Designing an antibody against a DUF3303 domain-containing protein

The target was a DUF3303 domain-containing protein with this sequence: MRVMLRAHIDTQAANEATRAGVLPQAMKKLMDKVKPEAAYFGPSEGVRSCWIVFDMQDSWEMPALLEGLFTELNAEIEISPVMNAEDLARGLSQMQGG

The starting antibody, numbered sequentially along each chain, was: VH: QVQLQQSGADLVRPGASVKLSCTASGFSFDGHYAHWVKQRPEQGLEWIGRITFGASVTKYAPKFQDKATLTADTSSNTAYLQLSSLTSEDTAVYYCGRSRGAISWGQGTTLTVSS VL: DIVMTQSQKLMSTSVGDRVSITCKASQIVFFLVAWYQQKPGQSPKPLIYLASLLVTGVPDRFTGSGSGTDFTLTINNVQSDDLADYFCLQNFTLPRTFGAGTKLELK

The two are predicted to dock like this:
């Protein structure tokens, strides 16, 4: 299923993790595992943030992968289902079949 | 140890409004969510909504859209839940919470709506 | 809204037993489930997040398992201090929704 993970990363925790090399390593591990179709980084609501879009599978490996965001980066995370333009077009065509 | 301090129990009349508070100590809400939950014995736990400190971005459960208003004061590290047009259905314990993977909740505020 | 169903409302057990409490989601929530303990007169306490990760300070006799729609909280070597209500929460979609709870009591 296509999902968007949105993370707010505490500025102080992110700076400390960058200085210790933990943030680049944590981000690389996440990106290598999920292979997102899109990733964006920037400020949101005054806080360092990221948005990544990927195909989330029902995998026991994902909890451990996400734990680093909570414990190392003091992140606030939301995950939600999303559609790209192709998904939306497919969904709209199926409504006509009702 | 309690890291979220909620306002004390309140007794109010139907039709009134009330504003409940939740203050964090030892933590900053800035850039994080404050969550609110309602608990009644027969209806269990119900998620009301959440607010992002700083930008005050809110999300509500549909059933609370017209009942609840969430606000936040970053300078006092305090989240607020306002409930309007109170009825006996609003009698409950209300929790605020902070999420770090799982929601950690304050001690709760008992609200009683009685004529 | 996603309905979280705990089919067992009351479970009776003995000290030292192994107890499993189940929670079923009405649609896929992957691993985005948390488990809570609530003792009489207290606020809920988190036990498990992301279906299987133990909250810091929680005894390791608590374990969580499952993904997709079917989730289990297992208490090994039940202690008298484990007398409480237990409930699940899904945090995949808004509104976040809770199971109705399972009360654990000792025989």
């Amino acid at each position: 299923m296509r999902v968007m993970l949105r993370a707010h990363i505490d500025t102080q925790a992110a700076n400390e993790a960058t200085r210790a090399g933990v943030l680049p390593q944590a981000m690389k591990k996440l990106m290598d595992k999920v292979k997102p179709e899109a990733a964006y980084f920037g400020p949101s609501e005054g806080v360092r943030s990221c948005w990544i879009v990927f195909d989330m599978q029902d995998s026991w490996e994902m909890p451990a992968l996400l734990e680093g965001l909570f414990t190392e980066l003091n992140a606030e995370i939301e995950i939600s289902p999303v559609m790209n333009a192709e998904d939306l077009a497919r969904g709209l065509s199926q409504m006509q079949g009702g | 140890q309690v890291q979220l301090q909620q306002s004390g129990a309140d007794l109010v009349r139907p039709g009134a409004s009330v504003k409940l508070s939740c203050t964090a100590s030892g933590f900053s809400f800035d850039g994080h969510y404050a969550h609110w939950v309602k608990q009644r014995p027969e209806q269990g736990l119900e998620w009301i909504g959440r607010i992002t400190f700083g930008a005050s971005v809110t999300k509500y459960a549909p059933k609370f859209q017209d009942k609840a208003t969430l606000t936040a004061d970053t300078s006092s590290n305090t989240a607020y839940l306002q409930l309007s047009s109170l009825t006996s259905e609003d009698t409950a314990v209300y929790y605020c919470g902070r999420s770090r993977g799982a929601i950690s909740w304050g001690q709760g505020t008992t609200l009683t709506v009685s004529s | 809204d996603i309905v979280m169903t705990q089919s067992q409302k009351l479970m009776s057990t003995s000290v030292g037993d192994r107890v499993s409490i189940t929670c079923k989601a009405s649609q896929i929530v992957f691993f985005l489930v948390a488990w809570y303990q609530q003792k009489p007169g207290q606020s809920p306490k988190p036990l498990i997040y992301l279906a299987s990760l133990l909250v810091t300070g929680v005894p390791d006799r608590f374990t969580g398992s499952g993904s997709g729609t079917d989730f289990t909280l297992t208490i090994n070597n039940v202690q008298s201090d484990d007398l409480a209500d237990y409930f699940c929460l899904q945090n995949f979609t808004l509104p976040r929704t809770f199971g109705a709870g399972t009360k654990l009591e000792l025989k």

All structures and binding effects here were predicted from computer models rather than measured.

The first variant put aspartate in place of heavy Ser99, in CDR-H3, and valine in place of light Leu53, in CDR-L2. The serine had grazed the target's Glu76, while the leucine lay against its Pro63 and Glu67. With these substitutions, predicted binding weakened sharply, and the starting design remained the parent sequence. No reliable complex emerged. Aspartate may have repelled Glu76, or valine may have been too short, but the effects could not be separated.

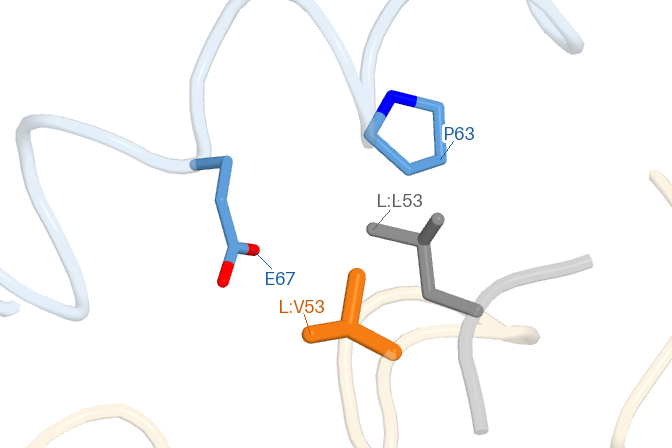
Valine in place of light Leu53 near target Pro63 and Glu67, with the old side chain gray, the new one orange and the target's residues blue. The close-ups each come from a single predicted structure, whose polar contacts are dashed; a bond that most other predictions lack is treated as absent in the text.

Next came phenylalanine in place of heavy Tyr33, a CDR-H1 residue that hydrogen-bonded to target Arg6 and touched Glu76 and Glu78. In this variant, the modelled interaction was weakened, and the substitution was dropped. The antibody's placement became uncertain. Phenylalanine lacks tyrosine's hydroxyl, so the bond to Arg6 may have helped secure this particular pose.

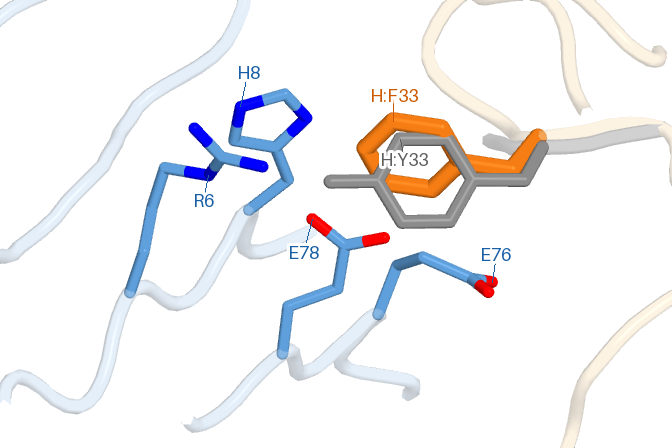
Phenylalanine in place of heavy Tyr33, laid onto the earlier pose, with target Arg6, His8, Glu76 and Glu78.

Its neighbor, heavy His32, touched the target's Asn74 and hydrogen-bonded to Glu76. Given phenylalanine there, the variant was expected to surpass the parent sequence, and it became the new parent. The pose shifted, with the ring nestling among target His8, Ile9, Asp10, Val47, Asn74, Ala75 and Glu76. Heavy Gly31 moved its backbone hydrogen bond from His8 to Thr11, and heavy Tyr33 left Arg6 and Glu78 for His8 and Val47. Burying a larger, nonpolar ring probably outweighed the lost polar contacts.

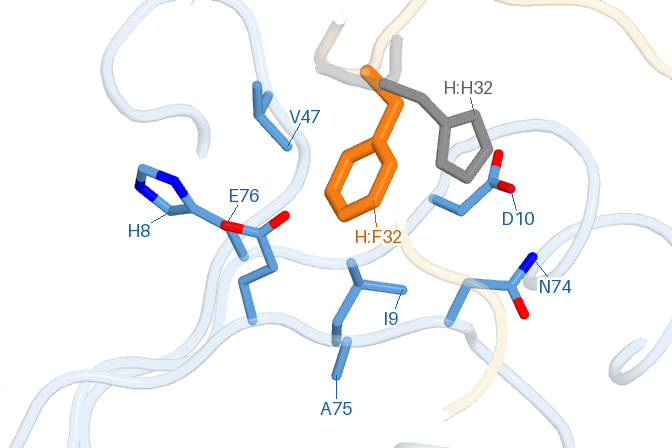
Phenylalanine in place of heavy His32, with the old binder laid onto the new pose beside target His8, Ile9, Asp10, Val47 and Asn74.

Arginine then went in place of light Leu53, which still rested on target Pro63 and Glu67. Predicted affinity stood far below that of the parent sequence, which was kept. The model offered no dependable pose, leaving the loss unexplained. A nearby glutamate was apparently not enough to accommodate arginine in these surroundings.

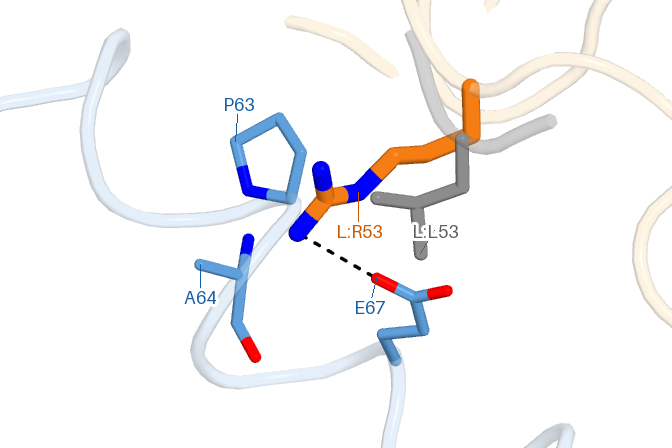
Arginine in place of light Leu53, with target Pro63, Ala64 and Glu67.

Another variant paired arginine in place of light Leu53 with phenylalanine in place of light Tyr49, a framework residue touching the target's Phe70. Computed binding was enhanced, and both substitutions were carried forward. Light Phe49 contacted Glu67, Phe70 and Thr71, while light Arg53 stretched along Pro63 and Ala64 and formed a salt bridge with Glu67. Since arginine alone had fared badly, removing the hydroxyl may have let both side chains settle against this helix. Phenylalanine was not tried alone, so its independent value was unknown.

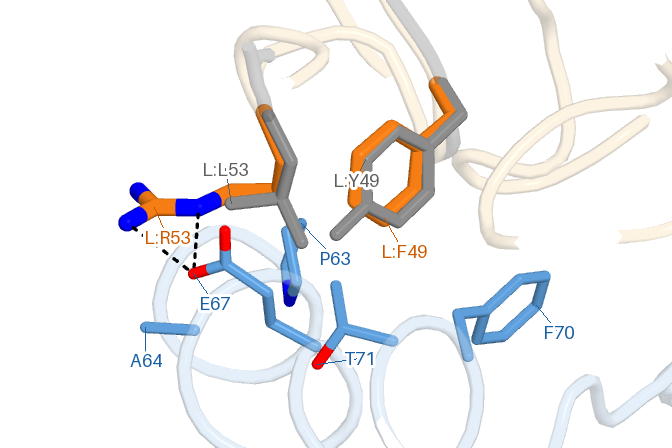
Phenylalanine in place of light Tyr49 and arginine in place of light Leu53, with target Pro63, Ala64, Glu67, Phe70 and Thr71.

In CDR-L3, asparagine was tried in place of light Phe92, which leaned on target Ile79. The prediction called for stronger binding, and this variant became the parent sequence. The asparagine hydrogen-bonded to the backbone of Ile79, although light Phe31 lost touch with target Ser59. An exposed backbone group on a strand can suit a small amide, which probably made better use of this spot than the ring had.

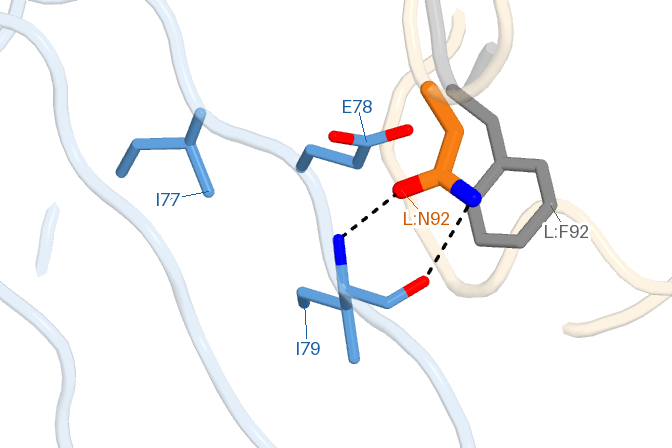
Asparagine in place of light Phe92, with target Ile77, Glu78 and Ile79.

Light Leu32, in CDR-L1, sat against the target's Ile77 and Ile79. With glutamate in its place, predicted binding fell steeply, and the parent sequence stayed. No trustworthy arrangement was found. The likely cost was pressing a charged group, which prefers water, against greasy isoleucines.

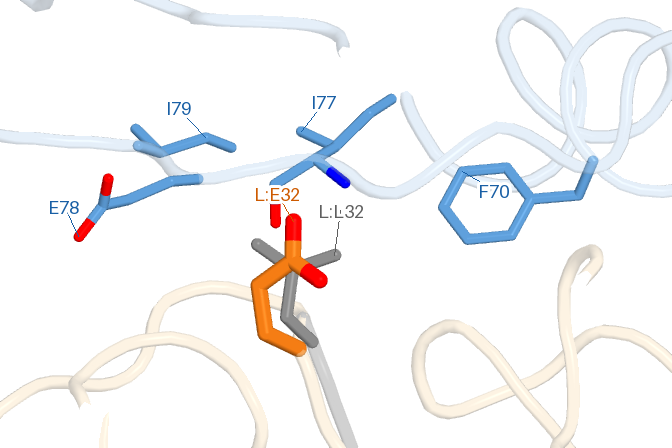
Glutamate in place of light Leu32, laid onto the earlier pose, with target Phe70, Ile77, Glu78 and Ile79.

In the same loop, valine went in place of light Phe30, whose ring spanned target Met1, Val3, Met56, Ile79 and Pro81. The modelled interaction was preserved, and the parent sequence was retained. Valine reached only Ile79, and light Phe49 slipped off target Thr71. So much contact was lost for so little effect that the ring's broad reach seemed dispensable.

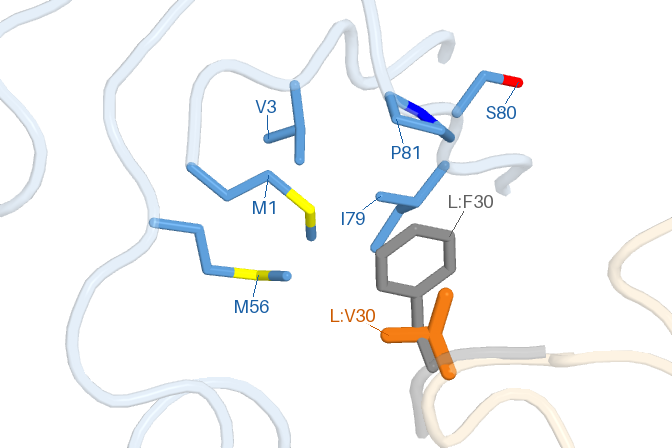
Valine in place of light Phe30, with target Met1, Val3, Met56, Ile79 and Pro81.

The next variant combined phenylalanine in place of heavy Ser99, now hydrogen-bonded to target Glu76, with glutamate in place of light Arg53, the partner of target Glu67. It was expected to fall short of the parent sequence, and neither substitution was kept. The phenylalanine touched Glu76 without bonding to it, and the glutamate lay against Pro63 and Glu67 with the salt bridge gone. Putting like charges together was a plausible cause, though the bulky ring could also have contributed.

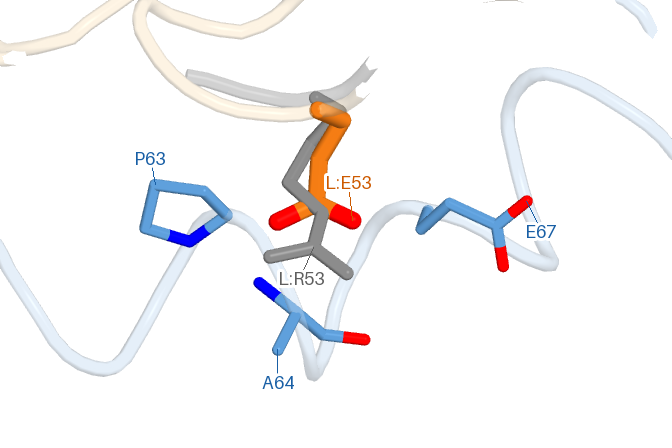
Glutamate in place of light Arg53, with target Pro63, Ala64 and Glu67.

Phenylalanine in place of heavy Tyr33 was then revisited. By now the tyrosine hydrogen-bonded to target His8 and Glu45 and rested against His8 and Glu76. Predicted affinity rose above that of the parent sequence, and the substitution was adopted. The ring fitted among His8, Glu45, Val47 and Glu76. Heavy Lys59 gained contact with Glu45 and heavy Arg100 with Asn74, while heavy Arg98 lost a salt bridge to target Asp10. In the shifted pose, a snug fit apparently mattered more than the hydroxyl, which could explain why the same substitution had fared differently before.

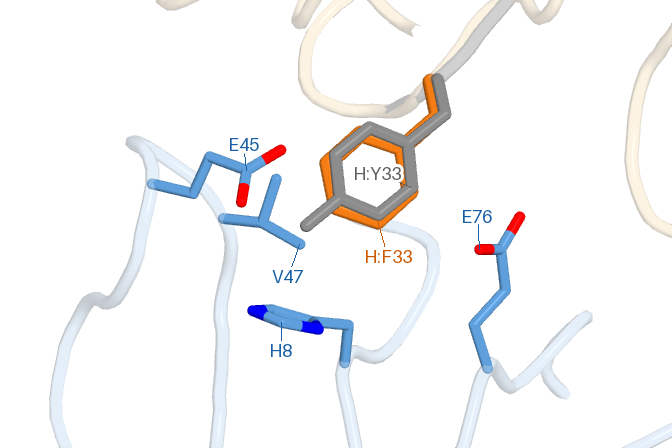
Phenylalanine in place of heavy Tyr33, with target His8, Glu45, Val47 and Glu76.

Light Phe31, in CDR-L1, covered the target's Ser59, Met62, Pro63, Leu66 and Ile79. With isoleucine in its place, computed binding was essentially unchanged, and the parent sequence stood. Isoleucine kept only Pro63, but light Phe30 reached target Met1, light Leu50 reached Glu67, and heavy Arg98 regained its salt bridge to Asp10. These gains may have offset the smaller side chain.

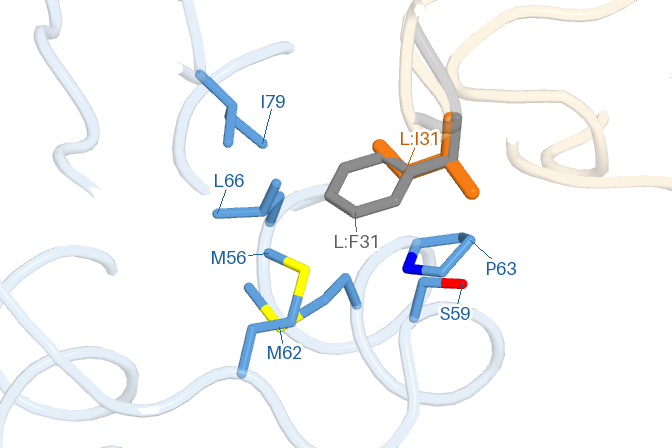
Isoleucine in place of light Phe31, with target Ser59, Met62, Pro63, Leu66 and Ile79.

Threonine was tried in place of light Leu54, a CDR-L2 residue that only brushed target Glu67. The prediction showed no real effect on binding, and leucine was kept. Threonine made similarly faint contact, suggesting that this position was too peripheral for the added polarity to matter.

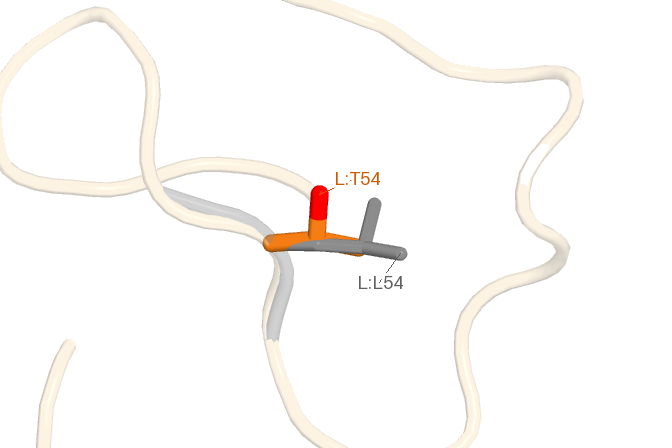
Threonine in place of light Leu54, with no target residue close enough to be drawn.

Methionine went in place of light Phe30, which at this stage touched target Val3, Met56, Ile79 and Pro81. Predicted binding held steady, so the parent sequence did not change. Methionine contacted Met1, Ile79 and Pro81, with a mix of gains and losses elsewhere. Together with the valine result, this suggested that the site accepted nonpolar side chains of quite different shapes.

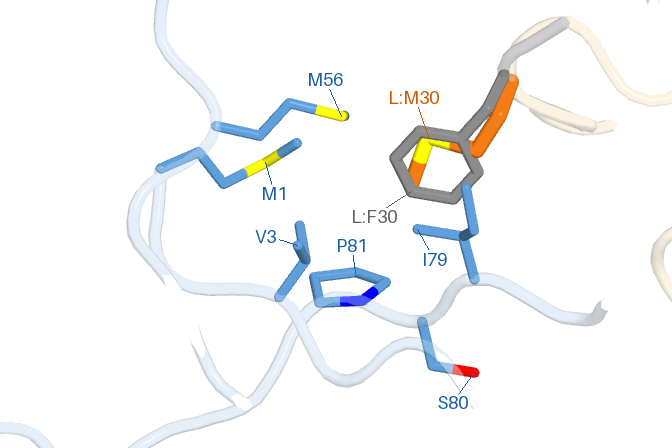
Methionine in place of light Phe30, with target Met1, Val3, Met56, Ile79 and Pro81.

Heavy Arg50, in CDR-H2, formed salt bridges with target Glu45 and Glu76 but also sat near the like-charged Arg6. In the variant with glycine there, the modelled interaction was greatly weakened, and arginine stayed. Glycine made no lasting contact, heavy Phe32 came away from target His8 and Ile9, and heavy Gly31 lost its bond to Thr11. The salt bridges probably outweighed any repulsion from Arg6 and helped hold CDR-H1 in position.

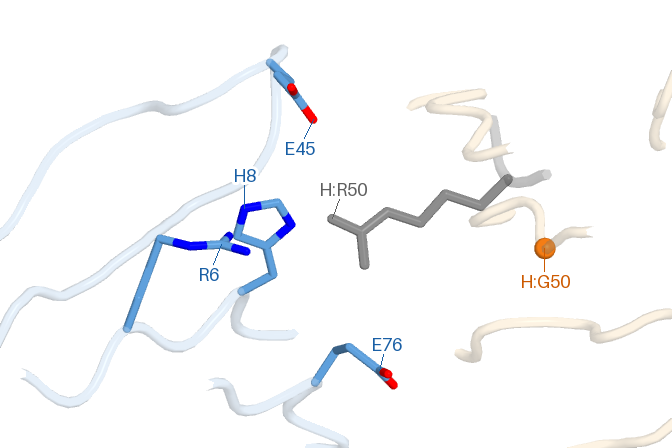
Glycine in place of heavy Arg50, with target Arg6, His8, Glu45 and Glu76.

Proline was tried in place of heavy Ser99, which still hydrogen-bonded to the target's Glu76. This variant was expected to roughly equal the parent sequence and was not adopted. Proline touched Glu76 without the hydrogen bond, while heavy Gly31 gained a backbone-to-backbone bond with target Thr11. The serine's bond thus appeared replaceable, perhaps because other antibody residues also engaged Glu76.

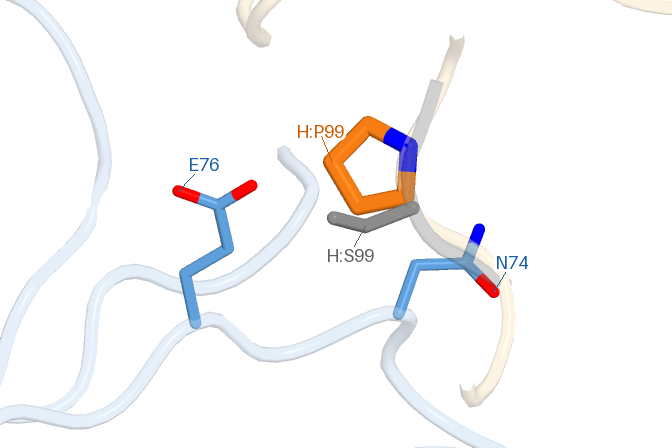
Proline in place of heavy Ser99, with target Asn74 and Glu76.

Leucine then went in place of heavy Phe33, the ring lodged among target His8, Glu45, Val47 and Glu76. Predicted affinity stood below that of the parent sequence, which was retained. Leucine touched only Glu76, while heavy Thr52 lost contact with target Gly46 and heavy Lys59 with Glu45. Being nonpolar was apparently insufficient without the ring's size and flat shape.

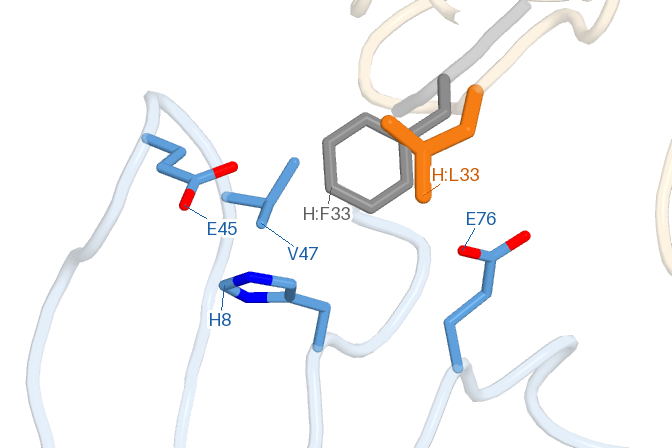
Leucine in place of heavy Phe33, with target His8, Glu45, Val47 and Glu76.

Asparagine was also tried in place of heavy Phe33, facing the same target residues. Computed binding was diminished, and phenylalanine stayed. Asparagine hydrogen-bonded to His8 and Glu76 but did not reach Glu45 or Val47, and heavy Arg50 lost its salt bridge to Glu76. The new bonds seemingly could not make up for a poorly filled site and a disturbed neighbor.

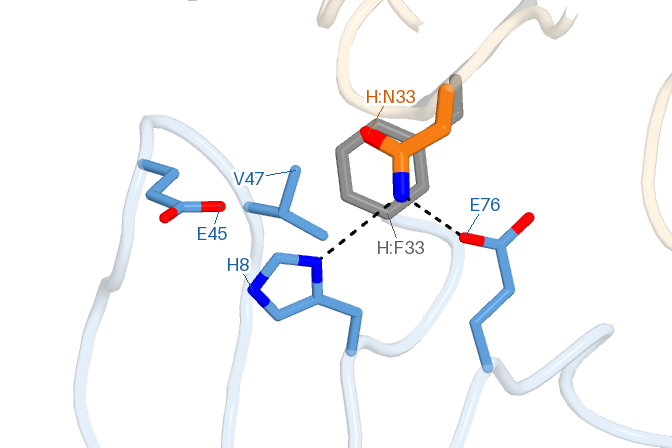
Asparagine in place of heavy Phe33, with target His8, Glu45, Val47 and Glu76.

The best design overall carried Phe32 and Phe33 in the heavy chain and Phe49, Arg53 and Asn92 in the light chain. It was predicted to bind far better than the starting antibody, with a confidently modelled interface. Its sequence was: VH: QVQLQQSGADLVRPGASVKLSCTASGFSFDGFFAHWVKQRPEQGLEWIGRITFGASVTKYAPKFQDKATLTADTSSNTAYLQLSSLTSEDTAVYYCGRSRGAISWGQGTTLTVSS VL: DIVMTQSQKLMSTSVGDRVSITCKASQIVFFLVAWYQQKPGQSPKPLIFLASRLVTGVPDRFTGSGSGTDFTLTINNVQSDDLADYFCLQNNTLPRTFGAGTKLELK

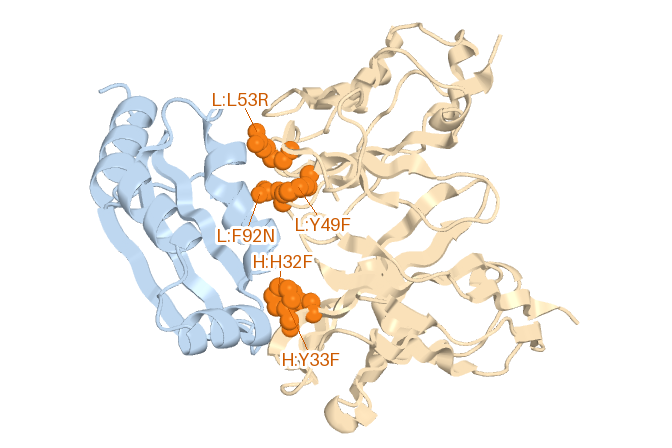
The whole final complex, with the target pale blue, the antibody pale orange and the side chains that differ from the start as orange spheres.

For the heavy chain, the predictions favored phenylalanines at 32 and 33 against the target surface around His8 and Val47, with Arg50 pairing with target Glu45 and Glu76. For the light chain, they favored nonpolar Leu32 against the target's Ile77 and Ile79, Asn92 bonding to the Ile79 backbone, and Phe49 together with Arg53 along the helix bearing Glu67 and Phe70. Light positions 30, 31 and 54 and heavy position 99 tolerated some change without predicted gain.

The predictions argued against removing heavy Arg50, shrinking the ring at heavy 33 or putting a negative charge at light 32. Acidic residues facing target Glu67 or Glu76 also looked unfavorable, though they appeared only in paired substitutions. Context mattered too, since heavy Phe33 was favored only in the later design with its shifted pose, and light Arg53 only alongside light Phe49.